Antibody Fv substitutions against a Bacteriovoracales ribonuclease P protein

Target, the ribonuclease P protein component from Bacteriovoracales: MELNNSLKFNFPKNNRLLSAKDFSYLKEEALFVRSGLFLFFHKTSQKSDGKTRIGISISSKNCNAVKRNLLKRKIREFFRHSEFRDLNRDIVIVLNKRRFKSVEDSLLKIEADLNAGFKNISKS

Starting Fv (chains H: and L:, each numbered sequentially; unprefixed residues are the target's): VH: QVQLVESGGGLVQPGGSLRLSCAASGLTLSNYNMNWVRQAPGKGLEWVSVISSLGYTYYADSVKGRFTISRHNSKNTLYLEMNSLRPEDTAVYYCARSLDSPFSPFDVWGQGTTVTVSS VL: DIQLTQSPSSLSASVGDRVTITCQASQDVDYYLNWYQQKPGKAPKLLIYDAYELHTGVPSRFSASGSGTDFTFTISSLQPEDIATYYCQHVPQSSPTGVTFGGGTKVEIK

Predicted complex (target, then binder):
């Protein structure tokens, strides 16, 4: 496998929310977007480095570990290959529990709802 | 049986402070988005504030800077701390759970507690 | 700011009548509109969410439709227990946030 293909679409630390401080920043005055299966909470990047940083929140009680990890992987794959990597935003993506039935039944909707949500954020 | 019970209402002078409580039973508050909605005498419903399950807070413009929503997870209780009260804050205050997003729909409501702000 | 105008503000109808209430939004809100019932002296109760979805346990005589700016709520056969004020509610889909209720429609029995 060629490393060069994965480097263009990798998911480095500068695209991830990691620390408690990162998440605390978002809890104050975050902007909100609802897009189908997902809720987005977002603010101007705390680092102000032109990058988008994402965090993903999926409750373990609504989705077993295998399915939760699969959904997180689908969200990360979408983000990695998207035009939204450089929005200068910090974003937490939350699964809307009531709308979600299963990953299998939601595959096409996952991409559409992520795209619509990120597009809304890019226009902010 | 899911139940929300408000308390802490009463008569207060303009400029005063009051803290409302909403005790929950049959549900764990920290798993849900929780709201305050008020209704002035003979008037319609007005949304006041929300705290999301992740702790994100939002306020109506009319109360921003004066009211603070919070919760105590081990007490399973939602709070609304109201400062700098005005006569137009006179209302029945309801707590409500929202299902879909932080803001609606409101599928479980308490019975309300009355706040009266007058000299 | 999104404003919701309900019509009529009040109405009287006979048991068994079809009752129709409208809610008009000042801007396009897509299908993000809910309906609540508030009986005298009681807290509101969710009836319909997302323009047309009936909440669990709500009788099938209640329905709603619409999208964009024009929404309709219907009671197909009015019952004595349906005496209440009905509210529409706009659901914000993005910031700036703000929950807006309509002014309400009071329904009475003749």
């Amino acid at each position: 496998m060629e490393l060069n293909n994965s480097l263009k679409f990798n998911f480095p630390k500068n695209n991830r929310l990691l620390s408690a401080k990162d998440f605390s920043y978002l809890k104050e005055e975050a902007l909100f977007v609802r897009s189908g299966l997902f809720l987005f909470f977002h603010k101007t990047s705390q680092k102000s480095d032109g990058k988008t940083r994402i965090g993903i929140s999926i409750s373990s009680k609504n989705c077993n570990a295998v399915k939760r990890n699969l959904l997180k992987r689908k969200i990360r794959e979408f983000f990695r290959h998207s035009e939204f990597r450089d929005l200068n935003r910090d974003i937490v993506i939350v699964l809307n529990k009531r709308r979600f039935k299963s990953v299998e039944d939601s595959l096409l909707k996952i991409e559409a709802d992520l795209n619509a949500g990120f597009k809304n954020i890019s226009k902010s | 049986q899911v139940q929300l019970v408000e308390s802490g209402g009463g008569l207060v002078q303009p400029g005063g402070s009051l803290r409302l409580s909403c005790a929950a039973s049959g549900l764990t508050l920290s798993n849900y988005n929780m709201n305050w909605v008020r209704q002035a005498p003979g008037k319609g419903l007005e949304w006041v504030s929300v705290i999301s399950s992740l702790g994100y807070t939002y306020y109506a413009d009319s109360v921003k800077g004066r009211f603070t929503i919070s919760r105590h997870n081990s007490k399973n209780t939602l709070y609304l701390e109201m400062n700098s009260l005005r006569p137009e804050d006179t209302a029945v205050y309801y707590c409500a759970r929202s299902l879909d997003s932080p803001f609606s729909p409101f599928d479980v409501w308490g019975q309300g507690t009355t706040v009266t702000v007058s000299s | 700011d999104i404003q919701l105008t309900q019509s009529p503000s009040s109405l009287s109808a006979s048991v068994g009548d079809r009752v129709t209430i409208t809610c008009q939004a000042s801007q396009d809100v897509d299908y993000y509109l809910n309906w609540y019932q508030q009986k005298p002296g009681k807290a509101p109760k969710l009836l319909i969410y997302d323009a047309y979805e009936l909440h669990t346990g709500v009788p099938s005589r209640f329905s709603a439709s619409g999208s964009g700016t024009d929404f309709t709520f219907t009671i197909s056969s009015l019952q004595p227990e349906d005496i209440a004020t009905y509210y529409c509610q706009h659901v914000p889909q993005s910031s700036p946030t703000g929950v807006t209720f309509g002014g309400g429609t009071k329904v009475e029995i003749k």

All structures and outcomes here were predicted, and none was measured.

The first variant carried H:Y58F in CDR-H2, where the tyrosine had packed against target Ala30 and Phe41 and hydrogen-bonded to the Ala30 backbone. The calculation favored it, and it became the parent. H:Phe58 gave up Ala30 and lay against Phe32 and Phe41, while L:Asp50 gained a salt bridge to Arg98. A plain ring probably suited these two strand aromatics better than one carrying a hydroxyl.

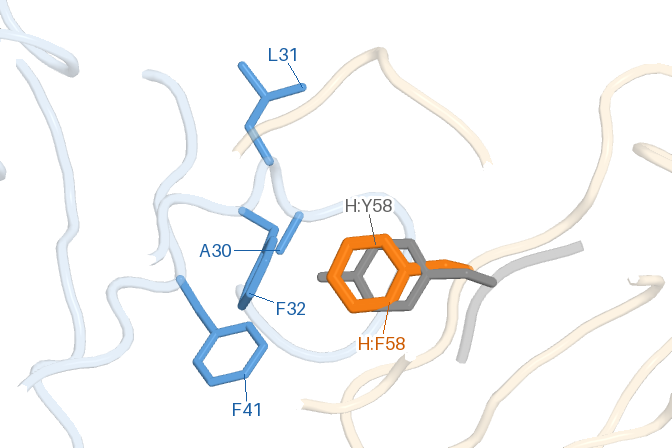
H:Y58F beside Ala30, Phe32 and Phe41, with the old side chain gray, the new one orange and target residues blue. These views use one predicted model apiece and draw its polar contacts as dashes; the discussion ignores those that don't recur across predictions.

Next came H:G55K with H:D100Q. In CDR-H2, H:Gly55 had only grazed Lys27. In CDR-H3, H:Asp100 had formed salt bridges with Arg34, Arg98 and Arg99, packed against Arg98 and hydrogen-bonded to Asn96. The pair was strongly disfavored, and the Fv could not be placed reliably. Removing an acid from among arginines and adding a lysine near Lys27 could each have hurt.

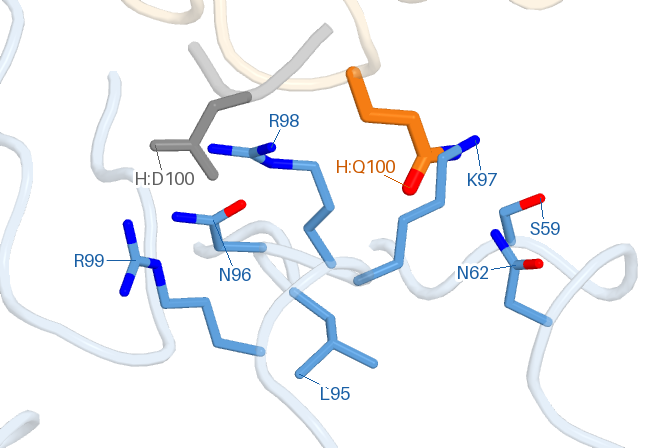
H:D100Q, overlaid on the parent's pose, near Asn96, Arg98 and Arg99.

H:S101N and L:D50E replaced a CDR-H3 serine resting on Arg34 and the CDR-L2 aspartate paired with Arg98 and Arg99. The calculation was indifferent, so the parent stayed. H:Asn101 just brushed Phe32 and Arg34, L:Glu50 made no lasting contact, and L:Tyr49 left Arg98, while L:Thr97 reached Phe32. The L:Asp50 salt bridges appeared dispensable, unless the other changes made up for them.

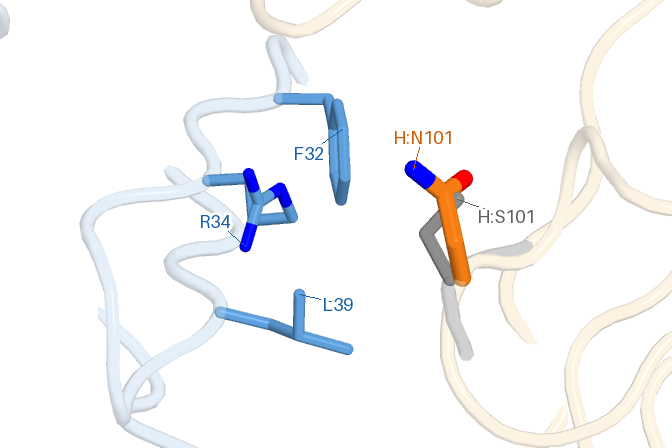
H:S101N with Phe32, Arg34 and Leu39.

H:D100Y, on its own, put an aromatic ring in place of the aspartate that had engaged the arginines and Asn96. This variant was disfavored. H:Tyr100 kept only the packing against Arg98, and L:Tyr49 lost its contact there. New contacts from L:Tyr31 to Arg99 and L:Ser95 to Phe32 apparently could not repay the lost charge pairing.

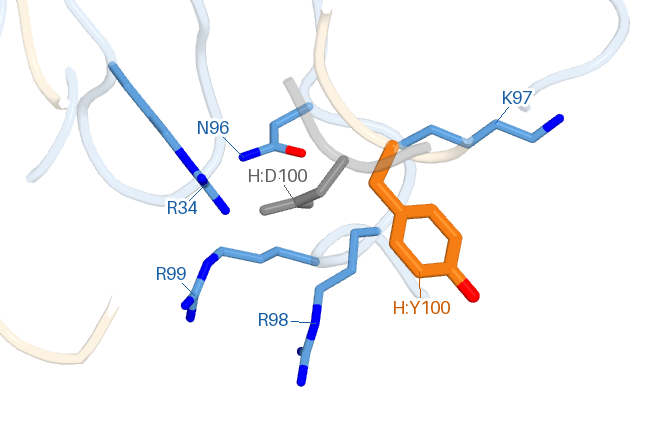
H:D100Y among Arg34, Asn96, Arg98 and Arg99.

In CDR-L3, L:S95F changed a serine that had touched Leu31 and hydrogen-bonded to the Phe32 backbone through both its main chain and its side chain. It was neither favored nor disfavored, and was not kept. L:Phe95 retained the main-chain bond and packed against Phe32, while L:Asp50 lost Arg98. The new packing may have roughly balanced the losses.

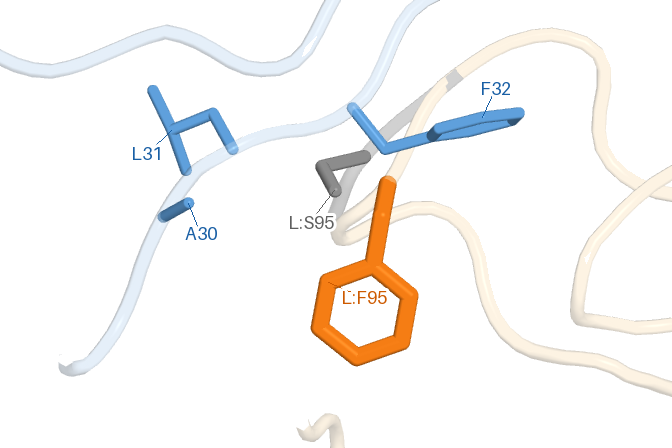
L:S95F next to Ala30, Leu31 and Phe32.

L:Y32L and L:D50K were made together, replacing the CDR-L1 tyrosine that lay against Arg34 and the acid bridging to Arg98 and Arg99. The calculation disfavored the combination. L:Leu32 found no stable partner, L:Lys50 sat close to Arg34, and L:Tyr49 came off Arg98. Since the L:Asp50 bridges had been lost earlier at no net cost, charge repulsion or the missing tyrosine seemed likelier causes.

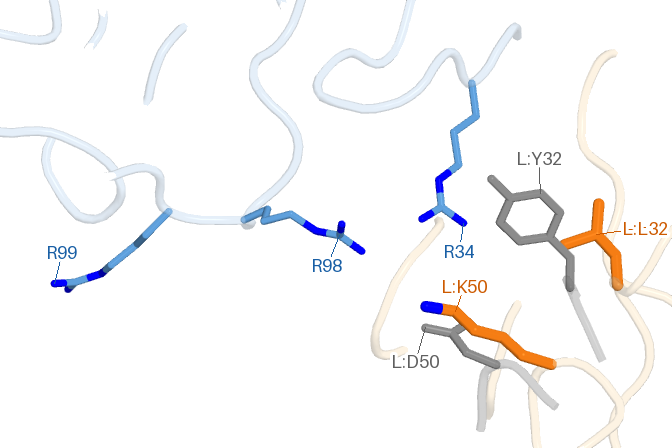
L:D50K and L:Y32L with Arg34, Arg98 and Arg99.

Another variant joined H:Y56H to H:D100W. The CDR-H2 tyrosine had covered Leu26, Lys27, Ala30 and Phe41, and the aspartate had held the arginine cluster. It was heavily disfavored, with no dependable pose to inspect. Loss of the acid was again a plausible cause, though a smaller, more polar ring at H:56 may have contributed.

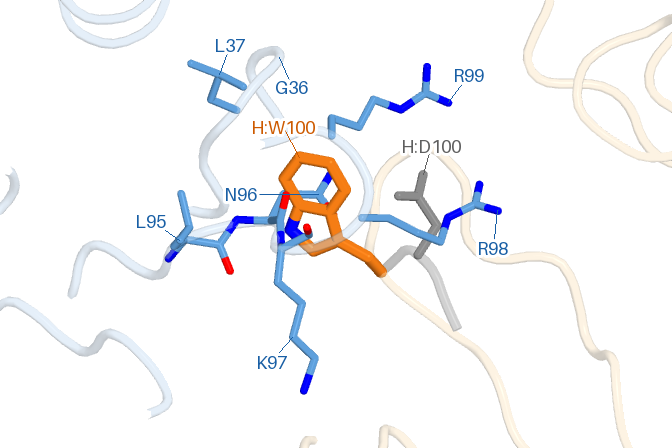
H:D100W, superimposed on the parent's pose, near Asn96, Arg98 and Arg99.

H:Y56W was paired with H:F103M, altering that same tyrosine over Leu26 and Phe41 and a CDR-H3 phenylalanine that had packed against Phe32. The calculation strongly disfavored this pair and left the binding mode uncertain. Tryptophan may have crowded its site, or methionine may have replaced the ring on Phe32 poorly; the two effects could not be separated.

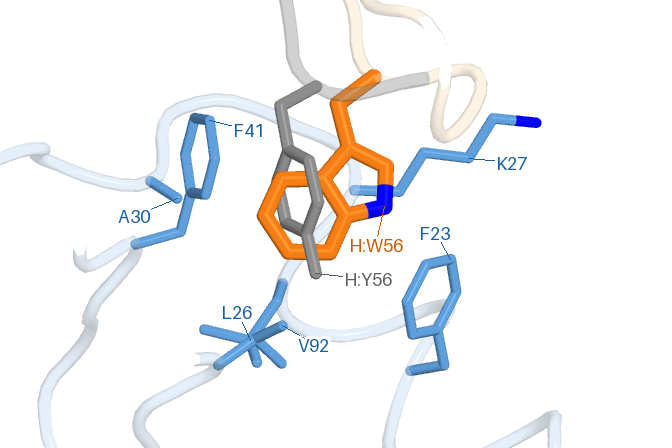
H:Y56W against Leu26, Lys27, Ala30 and Phe41.

H:D100T with L:Y49R exchanged the arginine-bound aspartate and a framework tyrosine lying against Arg98. The result was sharply disfavored. H:Thr100 merely skimmed Asn96, and L:Arg49 held no consistent contact. L:Tyr32 also lost Arg34, and L:Asp50 lost Arg98. Both substitutions made the Fv more positive opposite a basic surface, which probably explained the decline.

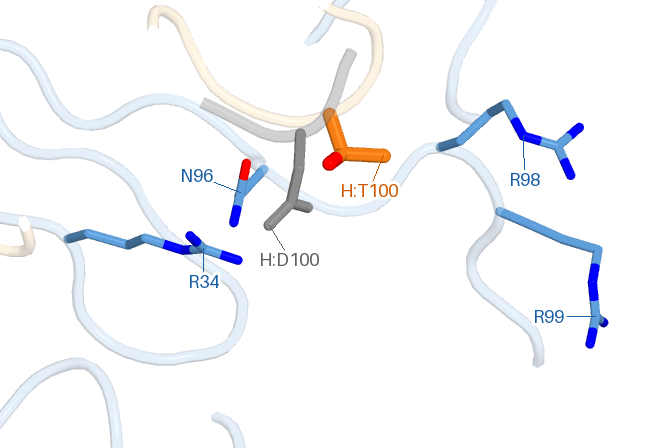
H:D100T with Arg34, Asn96, Arg98 and Arg99.

H:D100L alone swapped the aspartate, with its salt bridges and its bond to Asn96, for a nonpolar side chain of similar shape. It was strongly disfavored, and no trustworthy pose emerged. Together with H:D100Y, this suggested that the site needed the carboxylate and that filling the space was not enough.

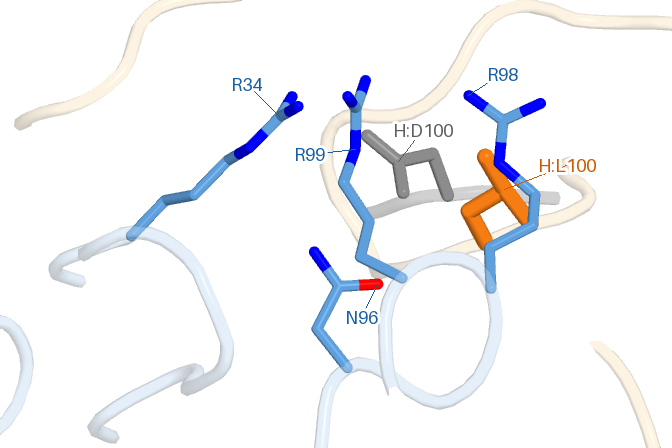
H:D100L, placed on the parent's pose, among Arg34, Asn96, Arg98 and Arg99.

L:S94P changed the CDR-L3 serine that had rested on Val33. The calculation disfavored it. L:Pro94 touched Leu31 instead, L:Ser95 lost Leu31, L:Gln93 lost its main-chain hydrogen bond to Arg34, and L:Asp50 lost Arg98. Contacts gained by H:Asn31 with Lys61, H:Ser101 with Phe32 and L:Tyr49 with Arg98 did not compensate. Proline likely bent the loop out of its backbone pairing with the target strand.

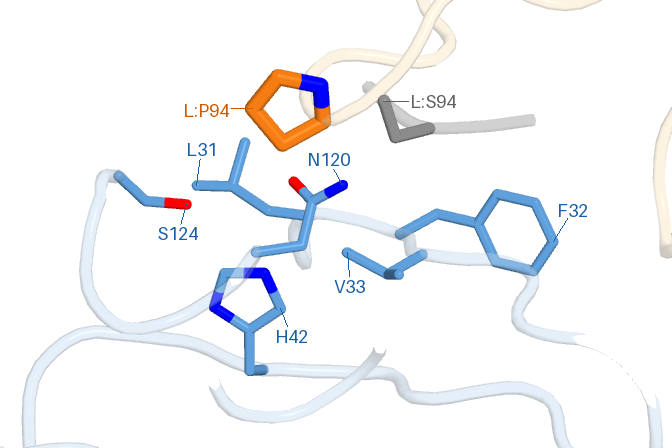
L:S94P beside Leu31, Phe32 and Val33.

With H:S101R, the small serine against Arg34 became a long cationic residue. This was heavily disfavored, and the model settled on no reliable arrangement. Bulk, repulsion from the target's arginines, or both could have been responsible.

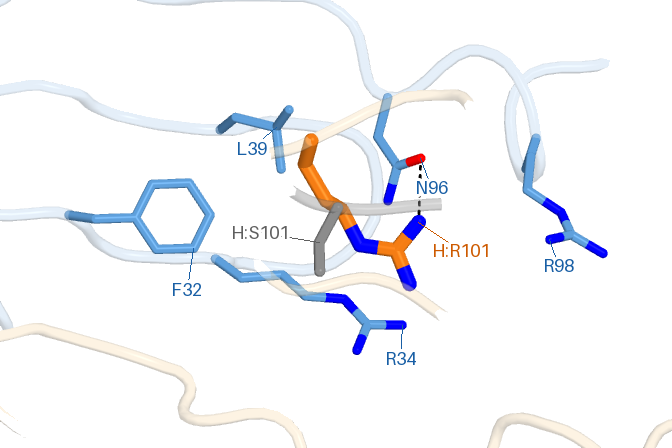
H:S101R near Phe32, Arg34, Leu39 and Arg98.

H:Y56F and L:Y32D replaced two tyrosines, the first on Leu26, Lys27, Ala30 and Phe41, the second on Arg34. The pair was favored and, with H:Phe58 retained, became the new parent. H:Phe56 kept those contacts and added Val92, and L:Asp32 formed a salt bridge with Arg34. Each change looked well matched to its site, one largely hydrophobic and one basic, but neither was tested alone.

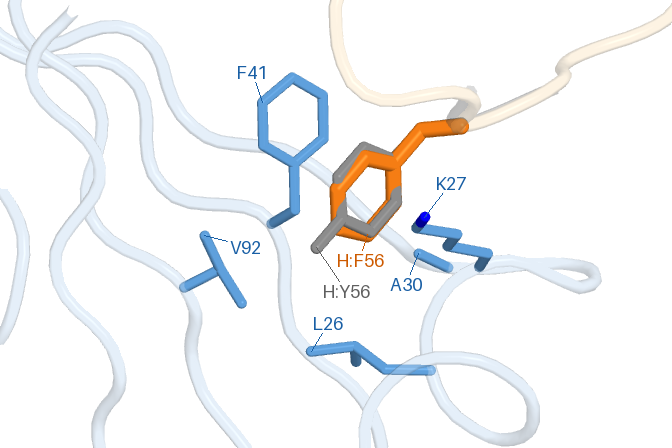
H:Y56F with Leu26, Lys27, Ala30, Phe41 and Val92.

L:V91L and L:P92G altered neighboring CDR-L3 residues that had made only glancing contact, the valine with Arg34 and the proline with Phe32 and Arg34. The calculation disfavored the variant. L:Leu91 packed against Arg34, L:Gly92 stayed marginal, and L:Asp32 gained a salt bridge to Arg99. These contacts did not explain the outcome; glycine may have loosened the loop.

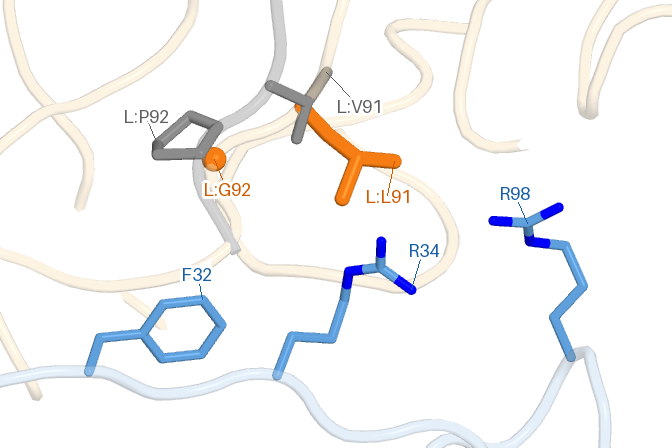
L:P92G and L:V91L near Phe32, Arg34 and Arg98.

H:S101Q lengthened a serine that, in this parent, lightly touched Arg34 and Leu39. It was strongly disfavored, and the pose became uncertain. Because neutral glutamine fared like arginine, whereas the shorter asparagine had been tolerated alongside L:D50E, length seemed a better explanation than charge alone.

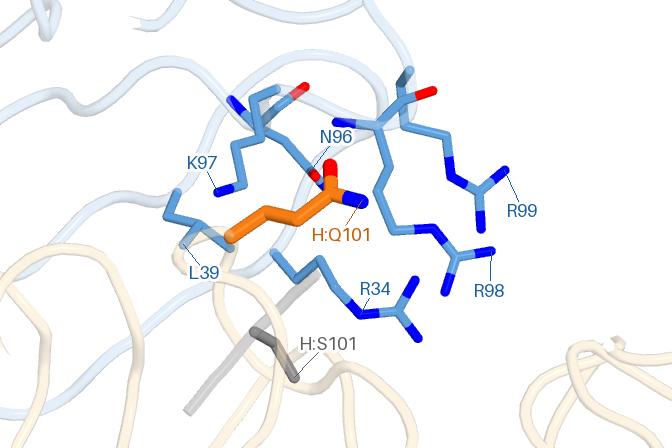
H:S101Q, laid over the parent's pose, near Arg34, Leu39 and Asn96.

H:G55S came with H:F58S, changing the glycine at the edge of Lys27 and the ring against Phe32 and Phe41. This combination was disfavored. H:Ser55 still only grazed Lys27, and H:Ser58 had no persistent contact. Lost aromatic packing was the likelier cause, although replacing the glycine could also have strained the loop.

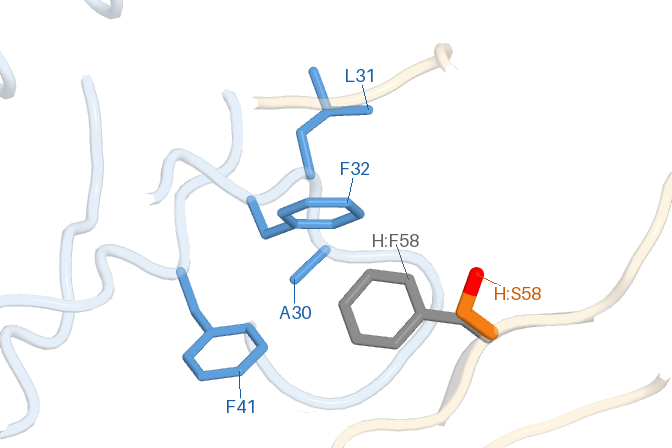
H:F58S with Ala30, Phe32 and Phe41.

The best design overall carried H:Y58F, H:Y56F and L:Y32D. The calculation favored it by a wide margin over the start, with moderate confidence in the interface.

Final sequence: VH: QVQLVESGGGLVQPGGSLRLSCAASGLTLSNYNMNWVRQAPGKGLEWVSVISSLGFTFYADSVKGRFTISRHNSKNTLYLEMNSLRPEDTAVYYCARSLDSPFSPFDVWGQGTTVTVSS VL: DIQLTQSPSSLSASVGDRVTITCQASQDVDYDLNWYQQKPGKAPKLLIYDAYELHTGVPSRFSASGSGTDFTFTISSLQPEDIATYYCQHVPQSSPTGVTFGGGTKVEIK

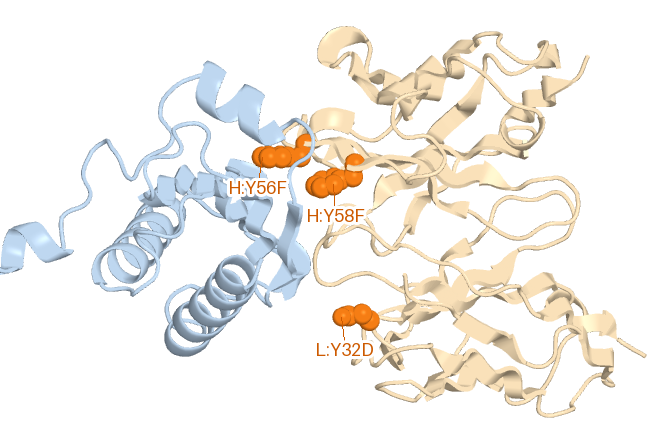
The final complex, with the target pale blue, the Fv pale orange and side chains that differ from the start as orange spheres.

On this target, the predictions favored nonpolar rings on the patch formed by Leu26, Ala30, Phe32, Phe41 and Val92. Phenylalanine at H:58 had direct support, and at H:56 support as part of a pair, with H:Pro102 and H:Phe103 adding to the cover. Opposite Arg34, Arg98 and Arg99 they favored acids. Every variant lacking H:Asp100 was disfavored, although its salt bridging had narrowed to Arg98 in the final model, where L:Asp32 met Arg34 and the seemingly more expendable L:Asp50 met Arg99. They also favored a short side chain at H:101 and a CDR-L3 whose L:Gln93 and L:Ser95 kept their backbone bonds to Arg34 and Phe32. The changes to avoid, by these predictions, were a neutral residue at H:100, a long one at H:101, proline at L:94 and, probably, added positive charge near the arginines or loss of the rings at H:58 and H:103.